# Mutations in a minibinder against a bacterial DUF4160 domain-containing protein

Target, the DUF4160 domain-containing protein: MPVLARFYGMVVKMYLQGKEHGMAHIHVIYGECAGVIDVKTGQMLEGDLPAKALTMVREWTAANRDALLEMWETQSFRQLLPLE

Starting minibinder: QRYSVDELIKLLRALIKRGAGNPRMRRYYERFLRRLENSSEEMRQDWVDQFNEYVEELKENGYLD

Predicted complex (target, then binder):
Amino acid sequence: MPVLARFYGMVVKMYLQGKEHGMAHIHVIYGECAGVIDVKTGQMLEGDLPAKALTMVREWTAANRDALLEMWETQSFRQLLPLE
Amino acid sequence: QRYSVDELIKLLRALIKRGAGNPRMRRYYERFLRRLENSSEEMRQDWVDQFNEYVEELKENGYLD
């Protein structure tokens, strides 16, 4: 499974075969928590993340939105720069 | 160490029991458990791989042995 980035104790991943929902999403793992984030809106669809972690993930997602959407549509994944 | 399907189901049930303090994480585990229990063998392998990666992060960060 491709890891797209690691920063501040978070691991960001994107999985193959996500088209069943029609929404581009990423998975974020932080400590014992996990969240599923909508790439377009930055909203957490599933799971839970501490408020600070969620804020950082939403910033990172917004900064990388076009790349994340491209990778989702092409199903061709690459690592992205960490937040900051 | 990858967990088998049976080991993941056992772990998910334990996490669900523990999740009274964080209902969103409890629902996340419940949905995952349902995926493991109800998916075809092919799709189940994808869910097994995904949850094992989460378990690896838990172990790496000291939340599991």

All structures and outcomes below reflect how a predictive model saw the interface, and none was measured in a laboratory.

## Y54H

The first mutant took the starting design as its parent and replaced Y54, in helix 3. This tyrosine lay against target I29 and A34 and hydrogen-bonded to the backbone of target E32. The predicted effect was negative. The mutant could not be placed reliably on the target, perhaps because histidine was too short to supply both the packing and the hydrogen bond.

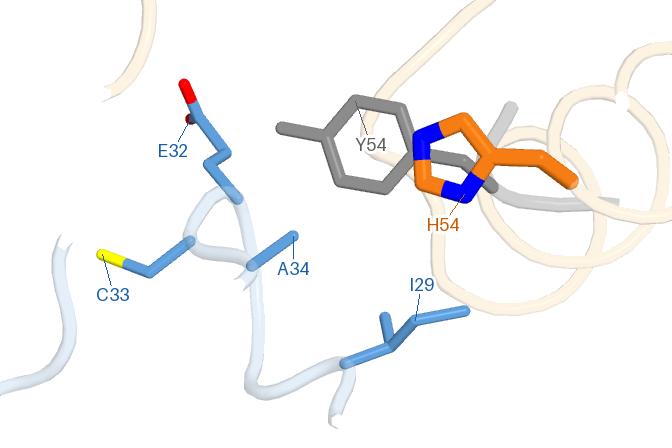
Y54H beside target I29, E32, C33 and A34, with the old side chain gray, the new one orange and target residues blue. Dashes in these pictures mark polar contacts in a single prediction; some don't hold up in repeat predictions, and the text doesn't count them.

## N22R/E53D

Binder N22, in a loop, touched and hydrogen-bonded to target D48. E53, in helix 3, formed a salt bridge with target K13 and met target M1 through packing and a backbone hydrogen bond. Together the mutations had a strongly positive predicted effect, and this mutant became the parent.

R22 formed a salt bridge with target D48. The shorter D53 left M1, kept its bridge to K13, packed against K13 and Y15, and hydrogen-bonded to Y15, all on the target. Either the added charge pair or the closer fit of aspartate could explain the gain, as neither was tested alone.

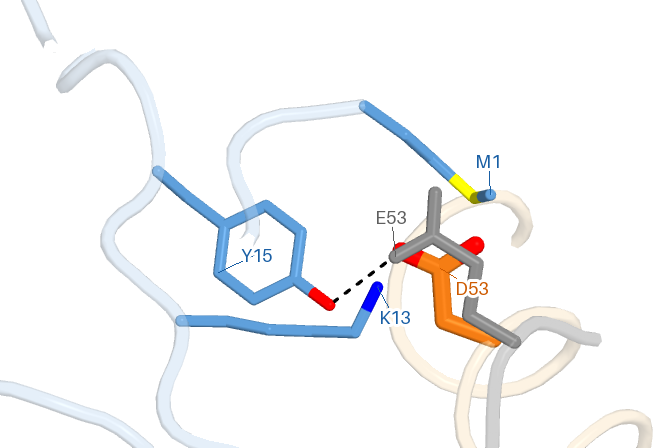
E53D with target M1, K13 and Y15.

## Y63E

Y63, in the binder's C-terminal loop, rested on target G31 and E32. With glutamate there, the predicted effect was negative. E63 made no lasting contact, and the binder adopted a different pose. A carboxylate probably offered a poor packing surface and may have been repelled by target E32.

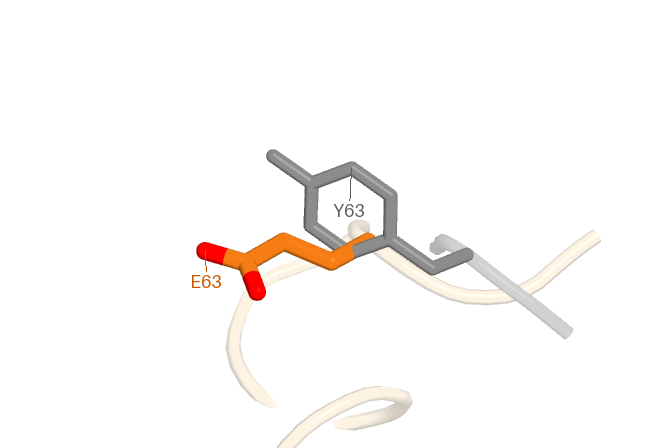
Y63E, with the parent superimposed on the mutant's pose and no target residue near enough to draw.

## E57F

In helix 3, binder E57 paired with target R6 while lying against target V11 and I29. Phenylalanine had a strongly negative predicted effect, and no dependable pose emerged. Although the two hydrophobic neighbours might seem to invite a ring, it could not replace the salt bridge and may have been too bulky.

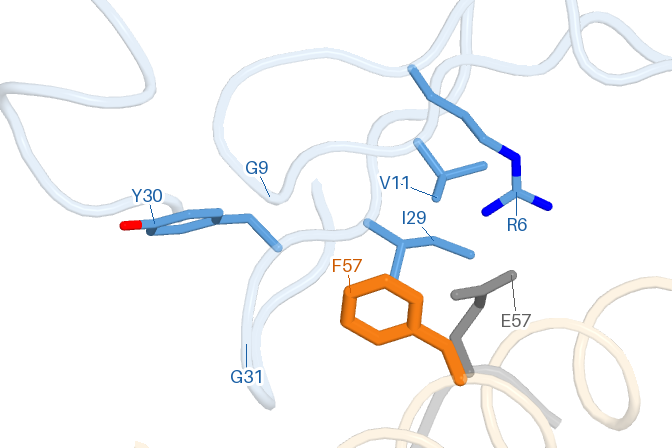
E57F among target R6, V11, I29 and their neighbours.

## F32T/E42D/Q45R/D46I

These mutations lay largely outside the interface. Binder F32, in helix 2, and E42 and Q45, in helix 3, had no persistent target contact, while D46 only grazed target G18. The predicted effect was positive, and all four passed into the new parent.

T32, D42 and R45 likewise made no stable contact, and I46 brushed target L16, Q17 and G18. Elsewhere, binder R24 gained packing against target M44 and a hydrogen bond to the backbone of target G47, and binder Q50 reached target H27. The helices may have settled differently, but no single mutation could be credited.

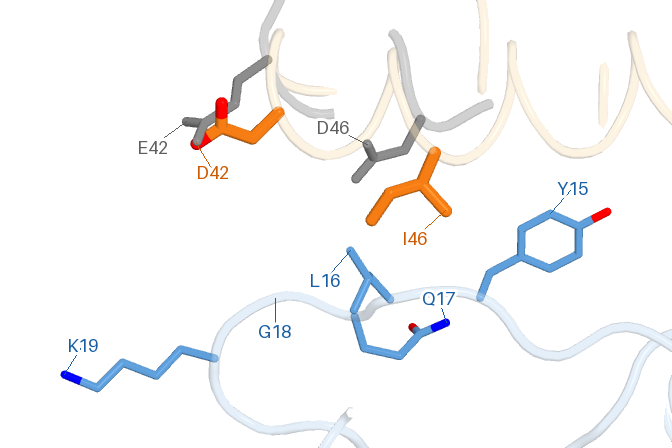
D46I and E42D with the target segment from Y15 to K19.

## R22K/Y63P

In the parent, R22 held the salt bridge to target D48, and Y63 covered target G31 and E32. Changing both gave a negative predicted effect. K22 scarcely reached D48, and P63 had no stable contact. Binder M25 picked up target G47, while binder R24 lost target M44. Weaker anchoring by either binder loop could have been responsible.

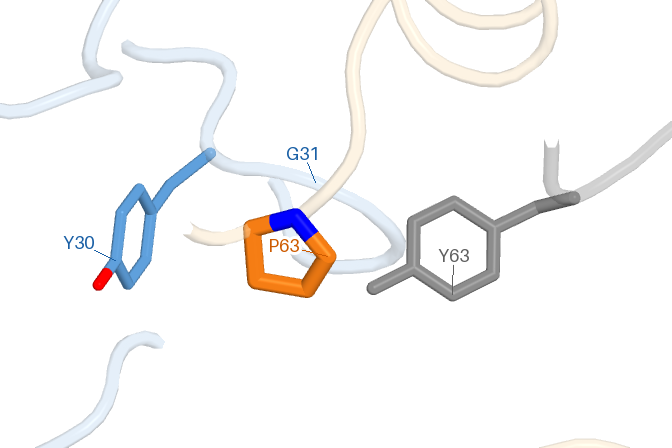
Y63P near target Y30 and G31, with the parent superimposed on the mutant's pose.

## K10V/R35K/D49A/Y54H

Binder K10, in helix 1, had no regular partner, R35 formed a salt bridge with target E46, and D49 leaned on target Y15. Binder Y54 packed against target I29, E32 and A34 and retained its backbone hydrogen bond. The predicted effect of the combination was strongly negative.

K35 and A49 preserved their predecessors' contacts, and V10 remained unengaged. H54, however, touched only target C33, and binder R24 lost its links to target M44 and G47. Histidine was the likeliest cause, having already been unfavorable alone, though the other mutations may have contributed.

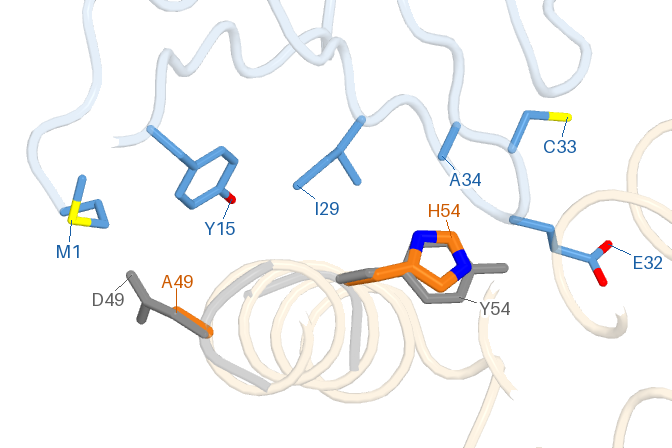
Y54H and D49A with target M1, Y15, I29, E32, C33 and A34.

## Q50N/Y54R

This mutant altered successive turns of helix 3, where Q50 lay against target Y15 and H27, and Y54 against target I29, E32 and A34. The predicted effect was large and negative, and the binder's position became uncertain. Arginine may have brought charge onto a mostly nonpolar patch, while asparagine may have lacked reach. Their shares could not be separated.

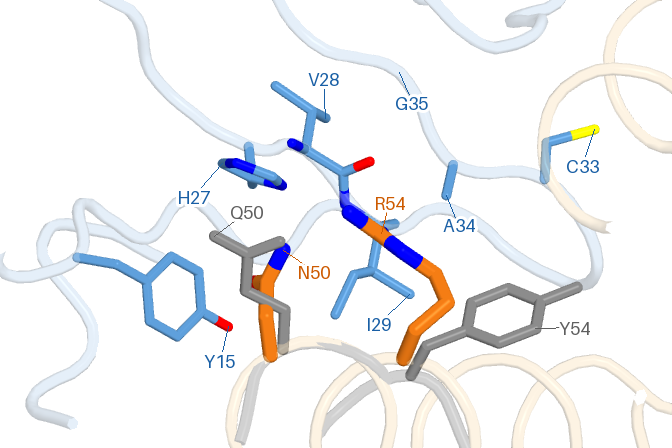
Y54R and Q50N overlaid on the parent's pose, near target Y15, H27, I29 and A34.

## R22K/R35K

Lysine replaced two binder arginines, R22 and R35, which formed salt bridges with target D48 and E46, respectively. The predicted effect was negative, despite the unchanged charge. K35 kept its bridge, but K22 again only skimmed D48, and binder R24 lost target M44. The pattern suggested that position 22 benefited from arginine's longer reach and broad guanidinium group, although R22K was not examined alone.

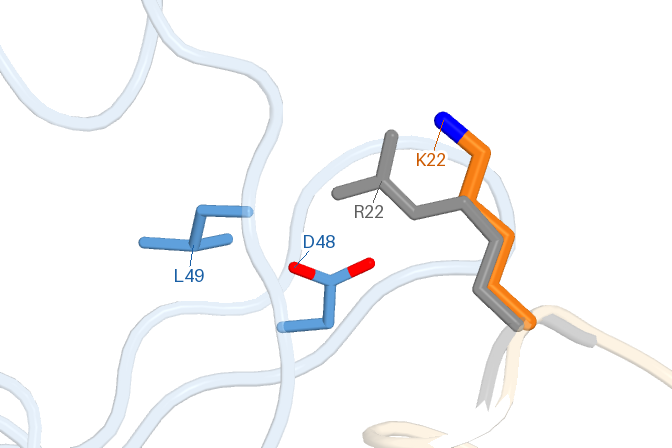
R22K beside target D48 and L49.

## M25Y

Binder M25, in helix 2, nestled against target C33, A34 and D48. Tyrosine produced a strongly negative predicted effect and left no trustworthy model of the complex. A slender, flexible methionine could presumably follow this surface where a rigid ring could not.

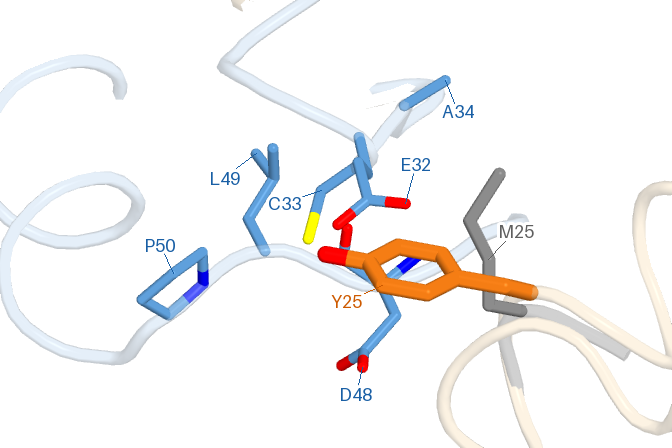
M25Y overlaid on the parent's pose, with target E32 to A34 and D48 to P50.

## Q50I

Isoleucine replaced binder Q50, which contacted the rings of target Y15 and H27. Here the predicted effect was strongly positive, and the mutant was carried forward as the parent.

I50 kept both partners. In addition, binder W47 now packed against target H27 and binder Y28 against target E46, although binder R24 lost target M44. A branched hydrocarbon probably suited the two rings better than an amide, which is costly to shield from water without a compensating hydrogen bond.

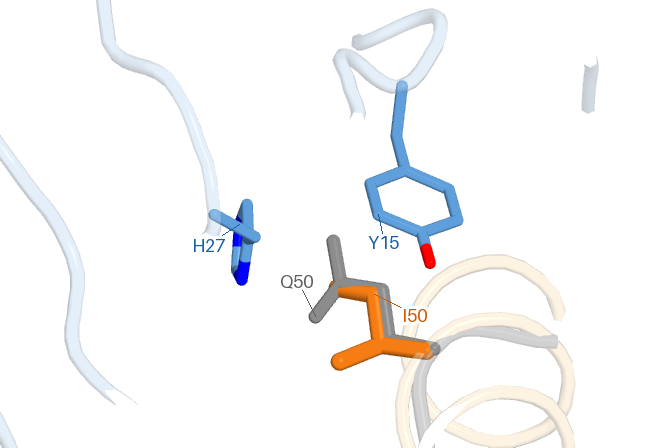
Q50I with target Y15 and H27.

## Y54R

In the new parent, Y54 still sat against target I29, E32 and A34 and bonded to the E32 backbone. Arginine on its own had a strongly negative predicted effect, with no reliable pose. It thus needed no accompanying Q50N to do harm, plausibly because a flexible, charged chain was a poor substitute for a ring on this patch.

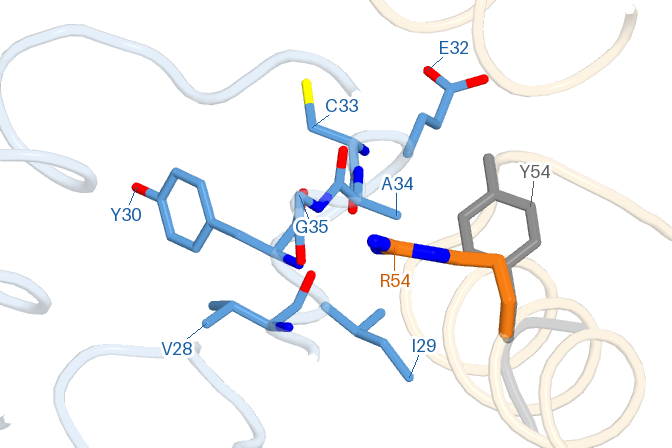
Y54R overlaid on the parent's pose, near target I29, E32, A34 and adjacent residues.

## R24A/Y54R/E57L/Y63I

Four of the binder's contact residues changed together. R24 touched target D48, Y54 occupied the patch around target I29 and A34, E57 engaged target R6, V11 and I29, and Y63 lay over target G31 and E32. The predicted effect proved strongly negative, and the complex could not be modelled with confidence. Y54R might have sufficed to cause this, so little could be inferred about the rest, though leucine could not have kept the bridge to R6.

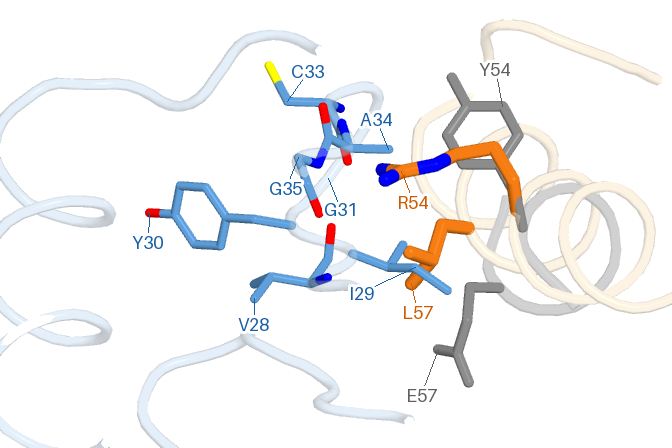
Y54R and E57L overlaid on the parent's pose, with target residues including I29, G31 and A34.

## I46F/Y54F

Phenylalanine replaced both binder I46, which by now packed against target Q17, and binder Y54, the hydrogen-bond partner of the target E32 backbone. A strongly negative predicted effect followed.

F54 still contacted target I29, E32 and A34 and added C33, but it lacked the hydroxyl and lost the hydrogen bond. F46 touched target Y15 and Q17, while binder D49 lost its contact with Y15. The missing bond was a plausible cause, but so was crowding by F46.

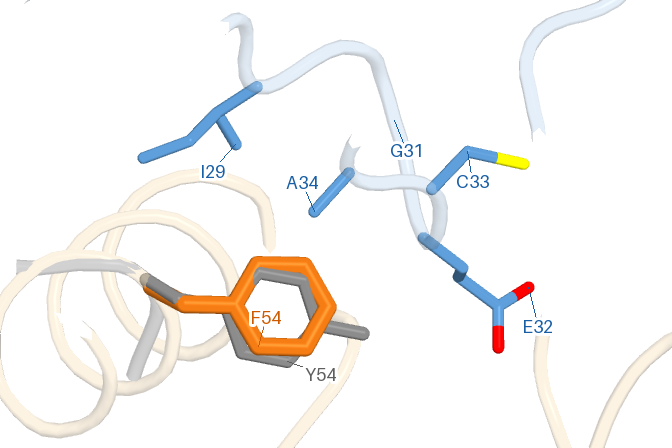
Y54F with target I29, G31, E32, C33 and A34.

## R24Q/L58D

Binder R24, in helix 2, lay against target D48, and binder L58, in helix 3, against target E32. For this pair the predicted effect was strongly negative, and no convincing pose was found. Both mutations made the binder more negatively charged beside acidic target residues, so unfavorable electrostatics offered a likely explanation, along with the loss of leucine's packing surface.

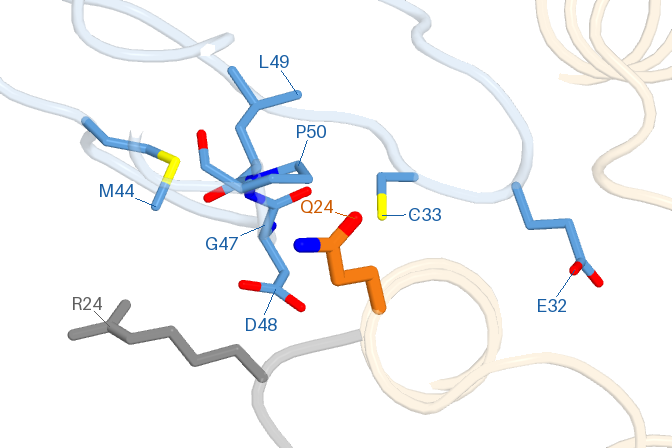
R24Q overlaid on the parent's pose, with target residues including M44, G47 and D48.

## Y63I

Isoleucine alone replaced binder Y63, over target G31 and E32. The predicted effect was roughly neutral, and the parent was retained. I63 packed against the same two residues, which glutamate and proline had not done. The position therefore seemed to need a sizeable nonpolar surface, which did not have to be aromatic.

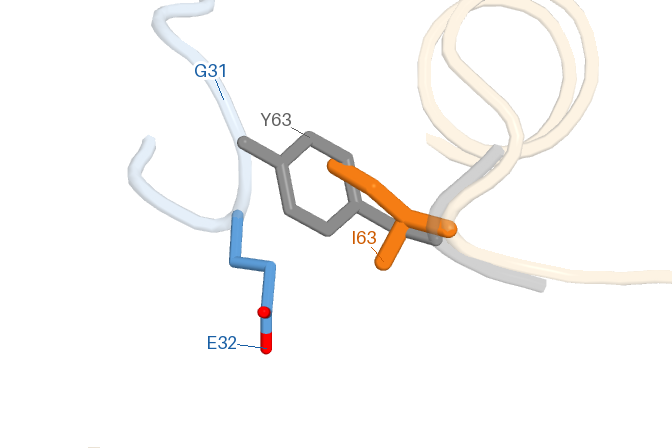
Y63I beside target G31 and E32.

## Y54K

Lysine took the place of binder Y54, with its packing against target I29, E32 and A34 and its backbone hydrogen bond. The predicted effect was strongly negative, and the binder had no well-defined placement. As with arginine, the likely difficulty was the exchange of a flat ring for a charge beside nonpolar side chains.

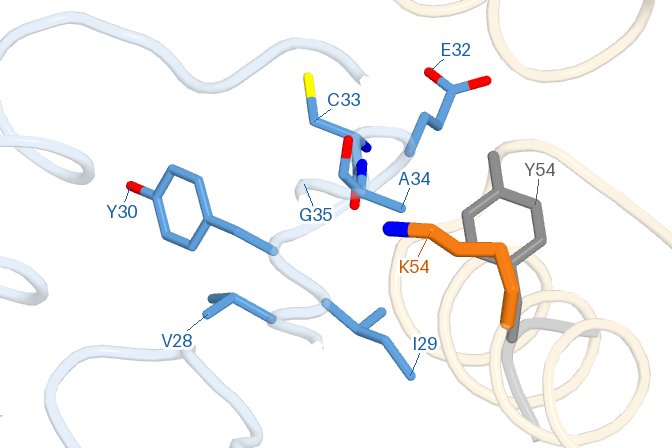
Y54K overlaid on the parent's pose, near target I29, E32, A34 and adjacent residues.

## The final design and the target's preferences

The best design was the Q50I mutant, which carried N22R/F32T/E42D/Q45R/D46I/Q50I/E53D in all. Relative to the starting design, the combined predicted effect was strongly positive, and the interface was modelled with confidence.

Final minibinder: QRYSVDELIKLLRALIKRGAGRPRMRRYYERTLRRLENSSEDMRRIWVDIFNDYVEELKENGYLD

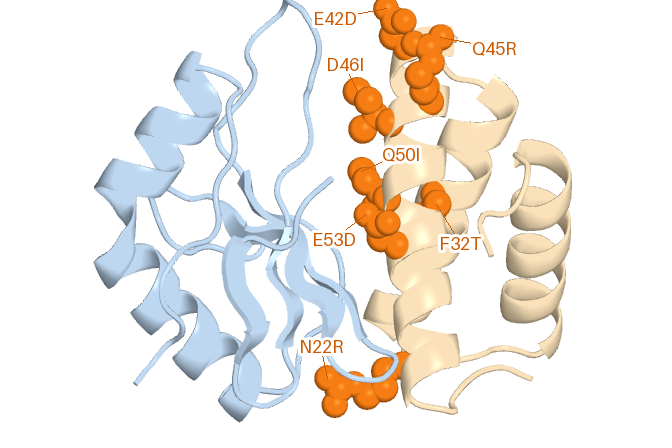
The final complex, with the target pale blue, the binder pale orange and side chains that differ from the start shown as orange spheres.

The predictions favored a binder whose helix 3 combined nonpolar packing with well-placed polar groups. Position 54 did best as tyrosine, with its ring against target I29 and A34 and a hydrogen bond to the target E32 backbone. Position 50 preferred hydrophobic isoleucine to glutamine against target Y15 and H27. Acidic residues at binder positions 53 and 57 met target K13 and R6, with D53 also bonding to Y15.

Elsewhere, the favored design set R22, R24 and R35 against the target's acidic E46 and D48, and flexible M25 against target C33 and A34. Substantial nonpolar side chains covered target E32: leucine at binder position 58, and tyrosine or isoleucine at 63.

The predictions argued against histidine, arginine or lysine at binder position 54, tyrosine at 25, phenylalanine at 57 and glutamate at 63. Lysine at 22, phenylalanine at 54, proline at 63 and the R24Q/L58D pair also appeared unfavorable, although that evidence came only from combined mutations.